Reshaping a minibinder against a fungal peroxiredoxin

The target, a thioredoxin-dependent peroxiredoxin from Dikarya, has this sequence: MEFQVGDCIPDLVLLNEDEQEVFLRKIIQDKGLIIFAYPKANTPGCTKQGCGFRDNYPKLMEANYEVLGVSYDSCRAQKNFKTKQNFPFHLLSDREGTLIQALGARKPDGKLFRSHWVFERGTGKCLKKCIGVKPLESVEDVISLVTK

The starting design is a minibinder of 94 residues: NFVPPNASPKMRSVVRRLQGIDRRSLRQMADALELYLRGADQDDVELLLADVLAEAFTDGDLEHDFHMDLYASAFEERPDGARDVRRAVRDAAR

Predicted complex (target, then binder):
Amino acid sequence: MEFQVGDCIPDLVLLNEDEQEVFLRKIIQDKGLIIFAYPKANTPGCTKQGCGFRDNYPKLMEANYEVLGVSYDSCRAQKNFKTKQNFPFHLLSDREGTLIQALGARKPDGKLFRSHWVFERGTGKCLKKCIGVKPLESVEDVISLVTK
Amino acid sequence: NFVPPNASPKMRSVVRRLQGIDRRSLRQMADALELYLRGADQDDVELLLADVLAEAFTDGDLEHDFHMDLYASAFEERPDGARDVRRAVRDAAR
Repeated sequence: MEFQVGDCIPDLVLLNEDEQEVFLRKIIQDKGLIIFAYPKANTPGCTKQGCGFRDNYPKLMEANYEVLGVSYDSCRAQKNFKTKQNFPFHLLSDREGTLIQALGARKPDGKLFRSHWVFERGTGKCLKKCIGVKPLESVEDVISLVTK
Repeated sequence: NFVPPNASPKMRSVVRRLQGIDRRSLRQMADALELYLRGADQDDVELLLADVLAEAFTDGDLEHDFHMDLYASAFEERPDGARDVRRAVRDAAR
């Protein structure tokens, strides 16, 4: 069954760039959660998307939202990307594509669609799902939703 | 070397830096841009370019800066950007 708006955030644990476990359902207990997916760390499109979320991060925090990036990249590659771009949020390493597939962003050939999802604080229900977005459109869509 | 009319600073930077890229890498870049021009997904083409540039550069910061200018020139600044960049790449590969 395809992941849809209204579905609950998957009960998954992934490693961030520091090899620390991130429990997705634990985050939503305290904050709304934005997840954005990008094809590959340190590429231009992914940099533009990530920097867009970075530049708007104060607004997102004011709205009580946390941000997580996700891609197939290793923890080390995610760390280098976060450090180079000075991202204030964590990046998840989804080497097996478990989260990417659960959220409906896996292409038939195994690559991923650039995507984002917004999850409601407390319930963990998906408020927005956008698959196959352009970098700046992704940022604008999320900002528009969470800063109403 | 081919430079499109009214080329941006980023496009001019791309053209200059193509001179330092080996011929095999330039051919691979042109092939990736041709796939884009034939309708391939932009993100998939960007992945191909990333693989080529990782082999072509020894300096990761220079690689990233070049890739950012290449991306802007090919995909953002002008509707015909990818065609013009591919032409510049092919000219450098001769």

The site has two neighboring parts. In one, the target's Pro39 and Lys40 lie near Lys107, Asp109, Lys111 and Arg114, all in loops. In the other, Asn42 and Thr43 lead into a helix bearing Pro44, Gly45, Thr47 and Lys48, with Lys84, Gln85 and Pro135 nearby. The binder meets the first part mainly with its third helix and the preceding loop, and the second mainly with its fourth helix.

All structures and changes in binding described here are computed, not measured. Each step makes substitutions in the parent, the best design up to that point, and is judged against it.

The first step makes Asp43Glu and Glu76Leu. Predicted affinity for the target falls sharply. In the parent, the binder's Asp43 rests against the target's Pro39 and forms a salt bridge with Arg114, while Glu76 pairs with the target's Lys48. Glutamate keeps the charge at position 43 but carries it one carbon farther out, and leucine removes the charge at 76. Either could upset an ion pair, but the variant has no reliable modelled pose to show which matters. Both substitutions are dropped.

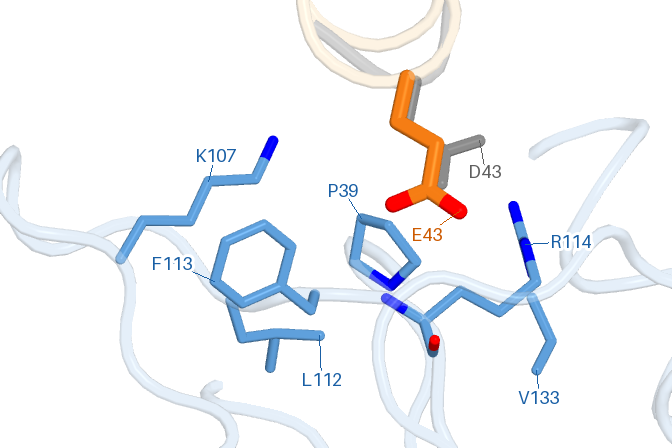
Asp43Glu, laid onto the parent's pose near the target's Pro39, Lys107 and Arg114, with the old side chain in gray, the new one in orange and target residues in blue. Here and below, any dashes link polar atoms that lie close in one sampled model; only those that persist from model to model count as bonds in the text.

Next come Asp43Ser and Asp61Asn. This binder is predicted to bind more weakly than the parent. The two aspartates form salt bridges with the target's Arg114 and Lys84, respectively. Serine and asparagine can make hydrogen bonds, but neither offsets a positive charge. Lost charge pairing is a plausible cause, although the variant's placement is too uncertain to confirm it. The parent stays.

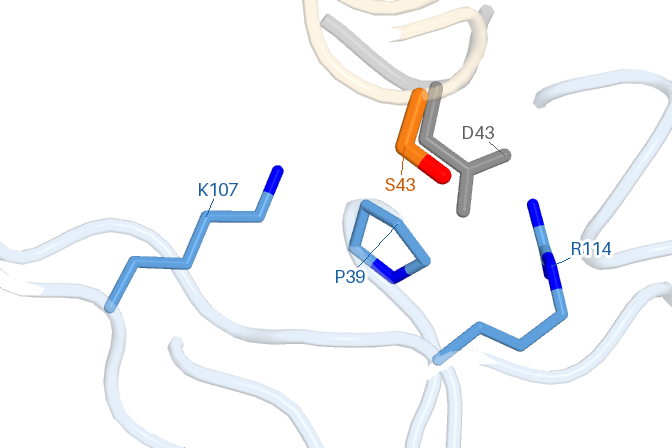
Asp43Ser, shown with the target's Pro39, Lys107 and Arg114.

Leu37Glu together with His64Phe appears, in the model, to boost binding greatly. The binder's His64, on the fourth helix, touches only the target's Lys84. Phenylalanine keeps that contact and also reaches Asn42 and Thr47, suggesting that a slightly larger, nonpolar ring fills the space among them better. Position 37, on the second helix, has no lasting contact with the target before or after. The contacts point toward Phe64, but the two substitutions are not tested apart. Both pass into the new parent.

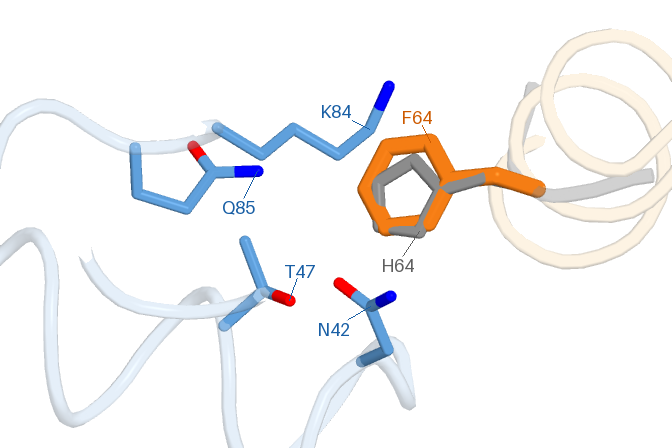
His64Phe among the target's Asn42, Thr47, Lys84 and Gln85.

For Glu46Ala, predicted binding is far down. In the current parent, this glutamate on the third helix lies against the target's Thr43 and Pro44. In the starting design it also makes a hydrogen bond to the Gly45 backbone and a salt bridge with Arg114. An acid suits the start of a helix, where backbone NH groups lack partners, and alanine offers neither that charge nor the reach. The variant cannot be placed with confidence, so the mechanism is an inference, but the loss belongs to this one substitution. Glu46 is kept.

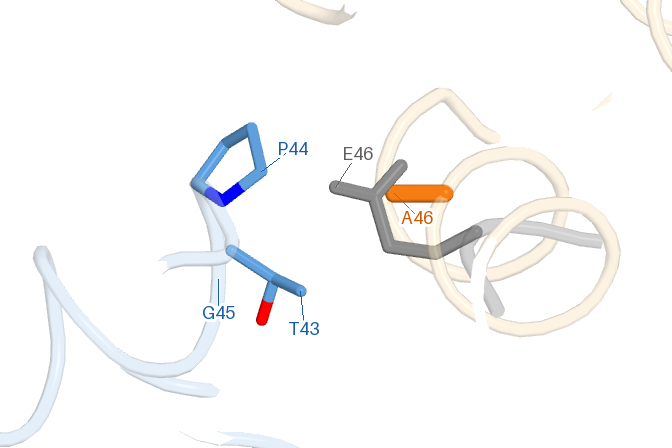
Glu46Ala beside the target's Thr43, Pro44 and Gly45.

Grafting Leu47Phe and Phe64Trp onto the parent greatly loosens its predicted grip. The binder's Leu47 nestles against the target's Pro39, Lys40 and Lys111, where the carbon chains of the lysines can serve as a hydrophobic surface. Phe64 already sits among Asn42, Thr47 and Lys84. Both replacements are bulkier, and one or both may overfill the available room, though no dependable pose emerges to check this. Neither is retained.

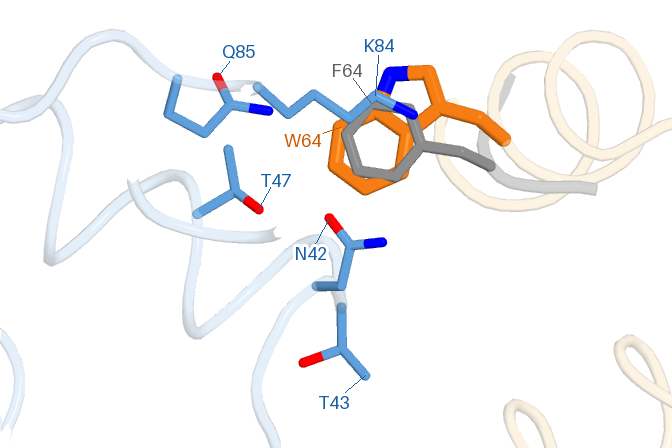
Phe64Trp with the target's Asn42, Thr43, Thr47, Lys84 and Gln85.

The following step makes Tyr71Gly alone. Computed affinity worsens severely. Tyr71, on the binder's fourth helix, covers the target's Pro44, Gly45 and Lys48. A flat ring is a good match for a proline and for the backbone that a glycine leaves exposed. Putting glycine in the binder removes that cover and also tends to destabilize a helix. Either effect could contribute, and the model finds no convincing arrangement for the complex. The tyrosine stays.

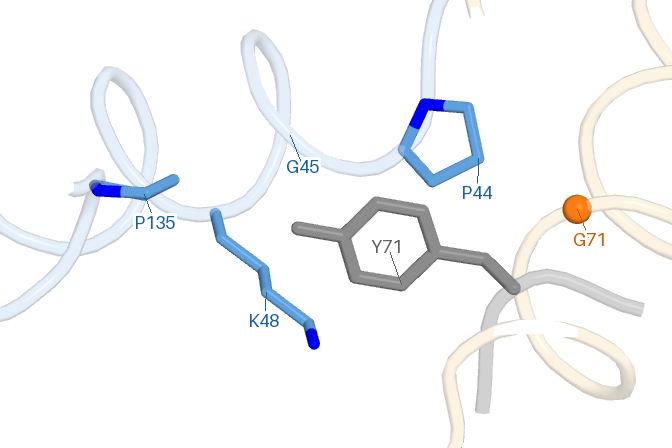
Tyr71Gly facing the target's Pro44, Gly45, Lys48 and Pro135.

With Asp41Glu and Asp44Arg, the binder is expected to bind much more weakly than the parent. Both aspartates pair with the target's Lys107, and Asp44 also leans on Lys111 while lying close to the like-charged Asp109. Glu41, in the loop before the third helix, preserves its salt bridge. Arg44 might seem a partner for Asp109, yet it holds no steady contact, and the binder's Phe64 also parts from Thr47. The likelier culprit is a positive charge placed beside two lysines, though the pair is not separated. Both are discarded.

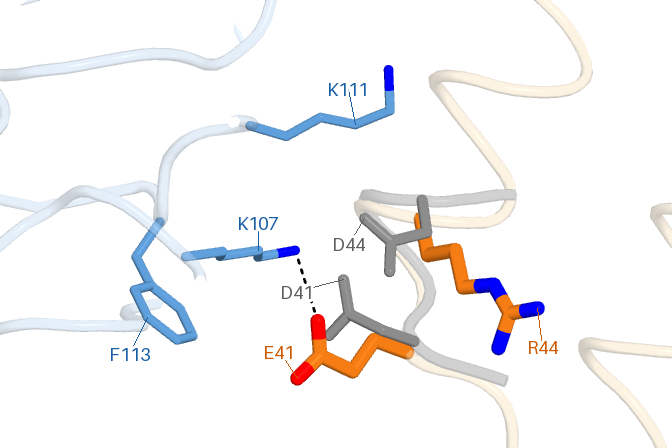
Asp44Arg and Asp41Glu near the target's Lys107, Lys111 and Phe113.

Leu47Ile with Ala50Val appears to compromise binding in the model. Isoleucine keeps the contacts with the target's Pro39 and Lys40 but misses Lys111. Ala50 sits against Lys40, whereas valine only grazes Thr43. The binder's Asp51 gains a salt bridge with Lys40, evidently without making up the difference. Both new side chains branch close to the backbone, which may fit this surface and the third helix less well. The parent is unchanged.

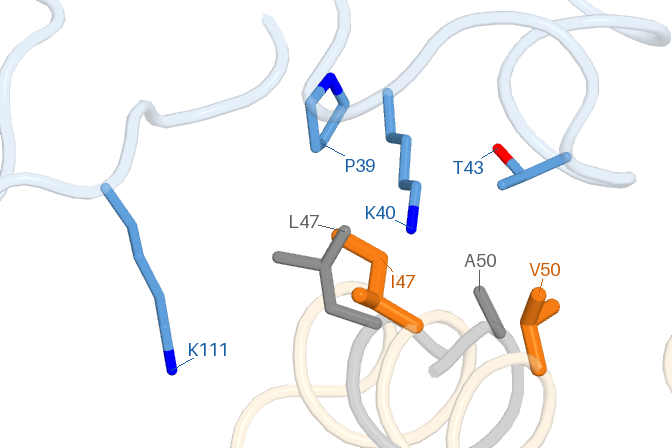
Leu47Ile and Ala50Val with the target's Pro39, Lys40, Thr43 and Lys111.

For Leu35Arg and Arg78Gln, predicted binding is up. Position 35 lies on the binder's second helix and position 78 in a loop after the fourth, and neither engages the target steadily in either design. The contacts therefore do not explain the gain. An effect on the binder's own fold or surface is possible, but cannot be assigned to either substitution. Both are carried forward.

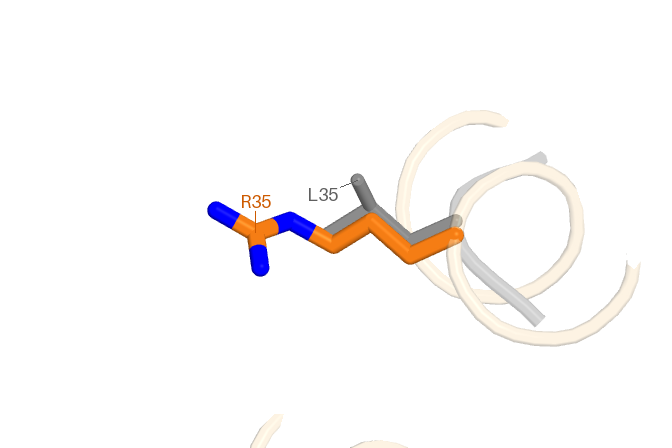
Leu35Arg, with no target residue close enough to be drawn.

Introducing Leu47Gln and Phe64Met weakens the modelled hold on the target drastically. The polar glutamine retains only the target's Pro39, giving up Lys40 and Lys111. The flexible methionine touches Asn42 and Thr43 but loses Thr47 and Lys84. Both positions thus shed part of their packing, which suggests that they need a suitable shape as well as nonpolar character. Leu47 and Phe64 remain.

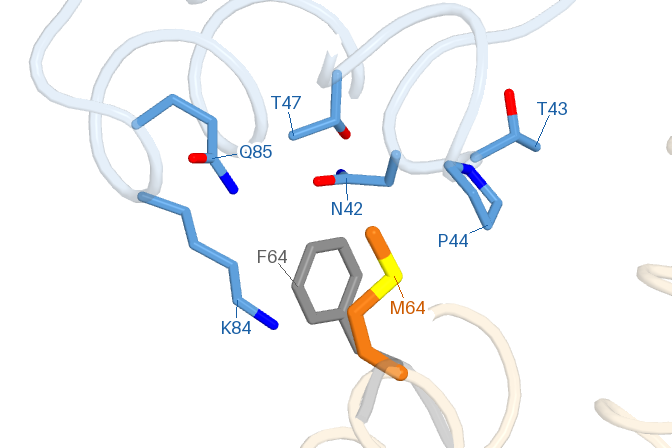
Phe64Met among the target's Asn42, Thr43, Pro44, Thr47, Lys84 and Gln85.

The next substitution is Ala72Asp. Predicted affinity improves. Alanine at this position on the fourth helix makes no sustained contact, while aspartate forms a salt bridge with the target's Lys48. That lysine already lies against the binder's Tyr71 and pairs with Glu76, so it now has a second acidic partner. With only one residue changed, the gain belongs to Asp72, probably through this ion pair. The variant becomes the parent.

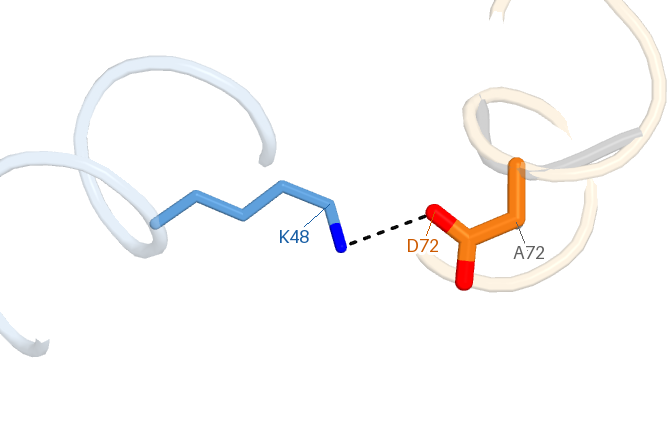
Ala72Asp next to the target's Lys48.

A binder carrying Asp61Ser and Glu76Lys is computed to bind far more weakly than this parent. Ser61 gives up the salt bridge to the target's Lys84. Lys76 loses both packing and charge pairing with Lys48, which it would be expected to repel. On the third helix, Ala50 also comes away from Lys40. As in the earlier steps involving positions 61 and 76, removing an acid accompanies a loss, although neither position is ever changed alone. Both acids are kept.

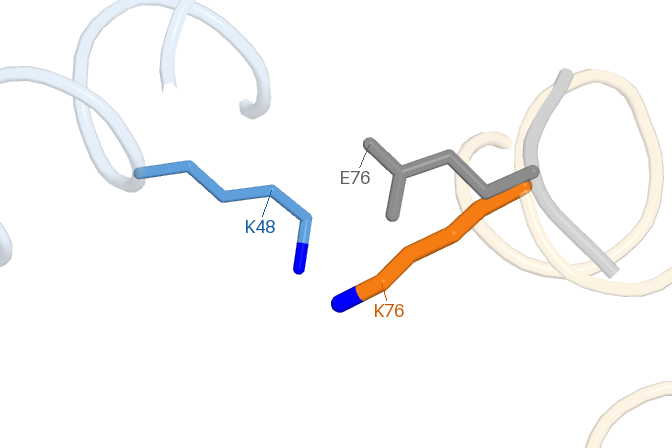
Glu76Lys next to the target's Lys48.

Asp72Glu appears about neutral for predicted binding. The longer acid keeps the salt bridge with the target's Lys48 and adds packing against it, and the binder's Met68 picks up a contact with Thr47. These additions bring no clear benefit. The charge seems to be what counts at position 72, with either length tolerated, and the parent keeps Asp72.

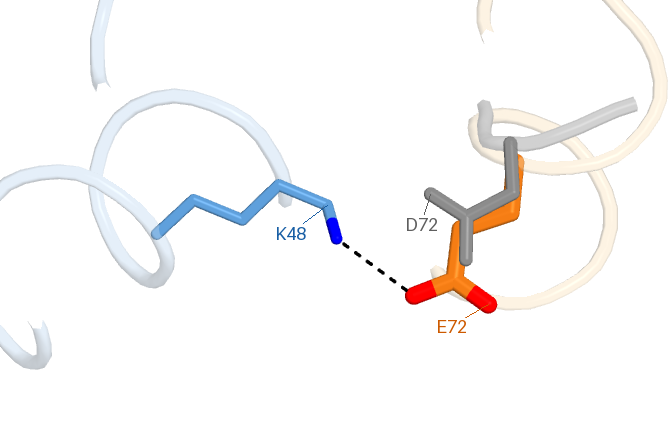
Asp72Glu with the target's Lys48.

For Leu62Glu and His67Phe, computed binding is steeply down. Both lie on the fourth helix. His67 rests on the target's Pro44, but phenylalanine does not maintain that contact, and the binder's Phe64 loses Asn42. Position 62 has no regular target contact in either form, though a charge replacing leucine could disturb the binder's own packing. The cause cannot be pinned on one substitution, but the exchange that accompanies a gain at position 64 brings no new contacts at 67. Neither is adopted.

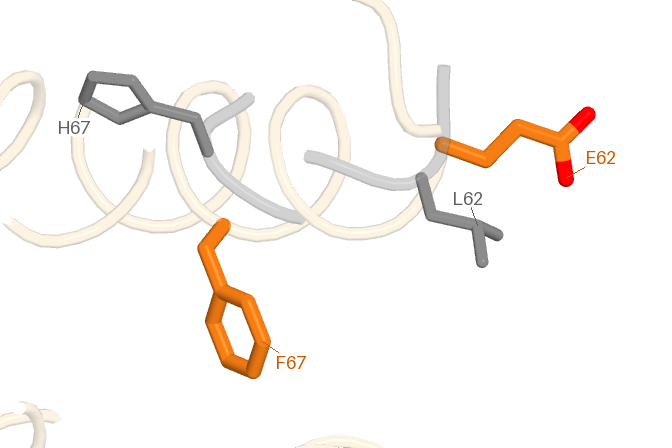
His67Phe and Leu62Glu, with the old binder laid onto the new pose and no target residue near enough to be drawn.

Adding Asp41Met and Glu46Arg to the parent greatly reduces its predicted grip. Methionine cannot replace the salt bridge from Asp41 to the target's Lys107. Glu46 only brushes Pro44 in this parent, but arginine would bring positive charge toward the start of the target's helix and Arg114. That reading agrees with the loss on Glu46Ala, although this variant also lacks a trustworthy pose. Both substitutions are dropped.

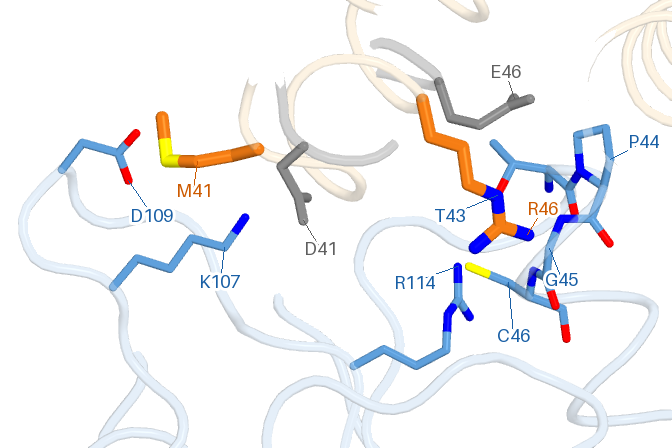
Glu46Arg and Asp41Met, laid onto the parent's pose near the target's Thr43, Pro44, Gly45, Lys107 and Arg114.

The best design overall carries Leu35Arg, Leu37Glu, His64Phe, Ala72Asp and Arg78Gln. It is predicted to bind far better than the starting design, with a confidently modelled interface, and its sequence is: NFVPPNASPKMRSVVRRLQGIDRRSLRQMADALERYERGADQDDVELLLADVLAEAFTDGDLEFDFHMDLYDSAFEEQPDGARDVRRAVRDAAR

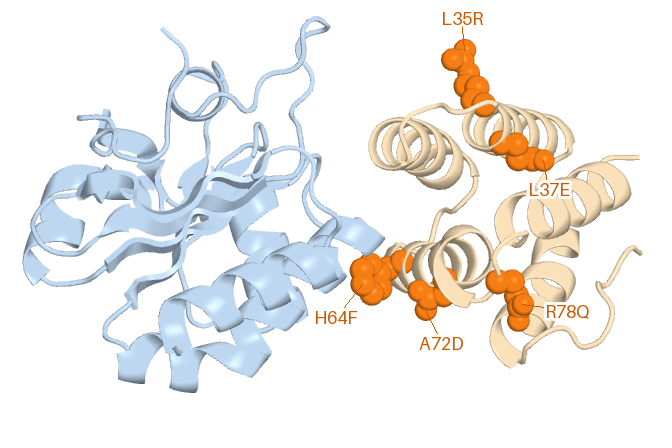
The final complex, with the target in pale blue, the binder in pale orange and the side chains that differ from the start as orange spheres.

Against this target, the predictions favor acidic side chains arranged around closely fitted packing residues. The binder's Asp41 and Asp44 meet the target's Lys107, Asp43 meets Arg114, Asp61 meets Lys84, and Glu76 shares Lys48 with an aspartate or glutamate at position 72. Glutamate is also favored at 46, despite its sparse contacts in the final model. For packing, they favor leucine at 47 against Pro39, Lys40 and Lys111, a small alanine at 50, phenylalanine at 64 among Asn42, Thr47 and Lys84, and His67, Met68 and Tyr71 around Pro44.

The predictions argue against neutralizing or reversing the acids, stripping the ring from position 71, and changing the size or shape of Leu47 and Phe64. Apart from those for positions 46 and 71, these warnings rest on paired substitutions, so they are less certain for any single residue.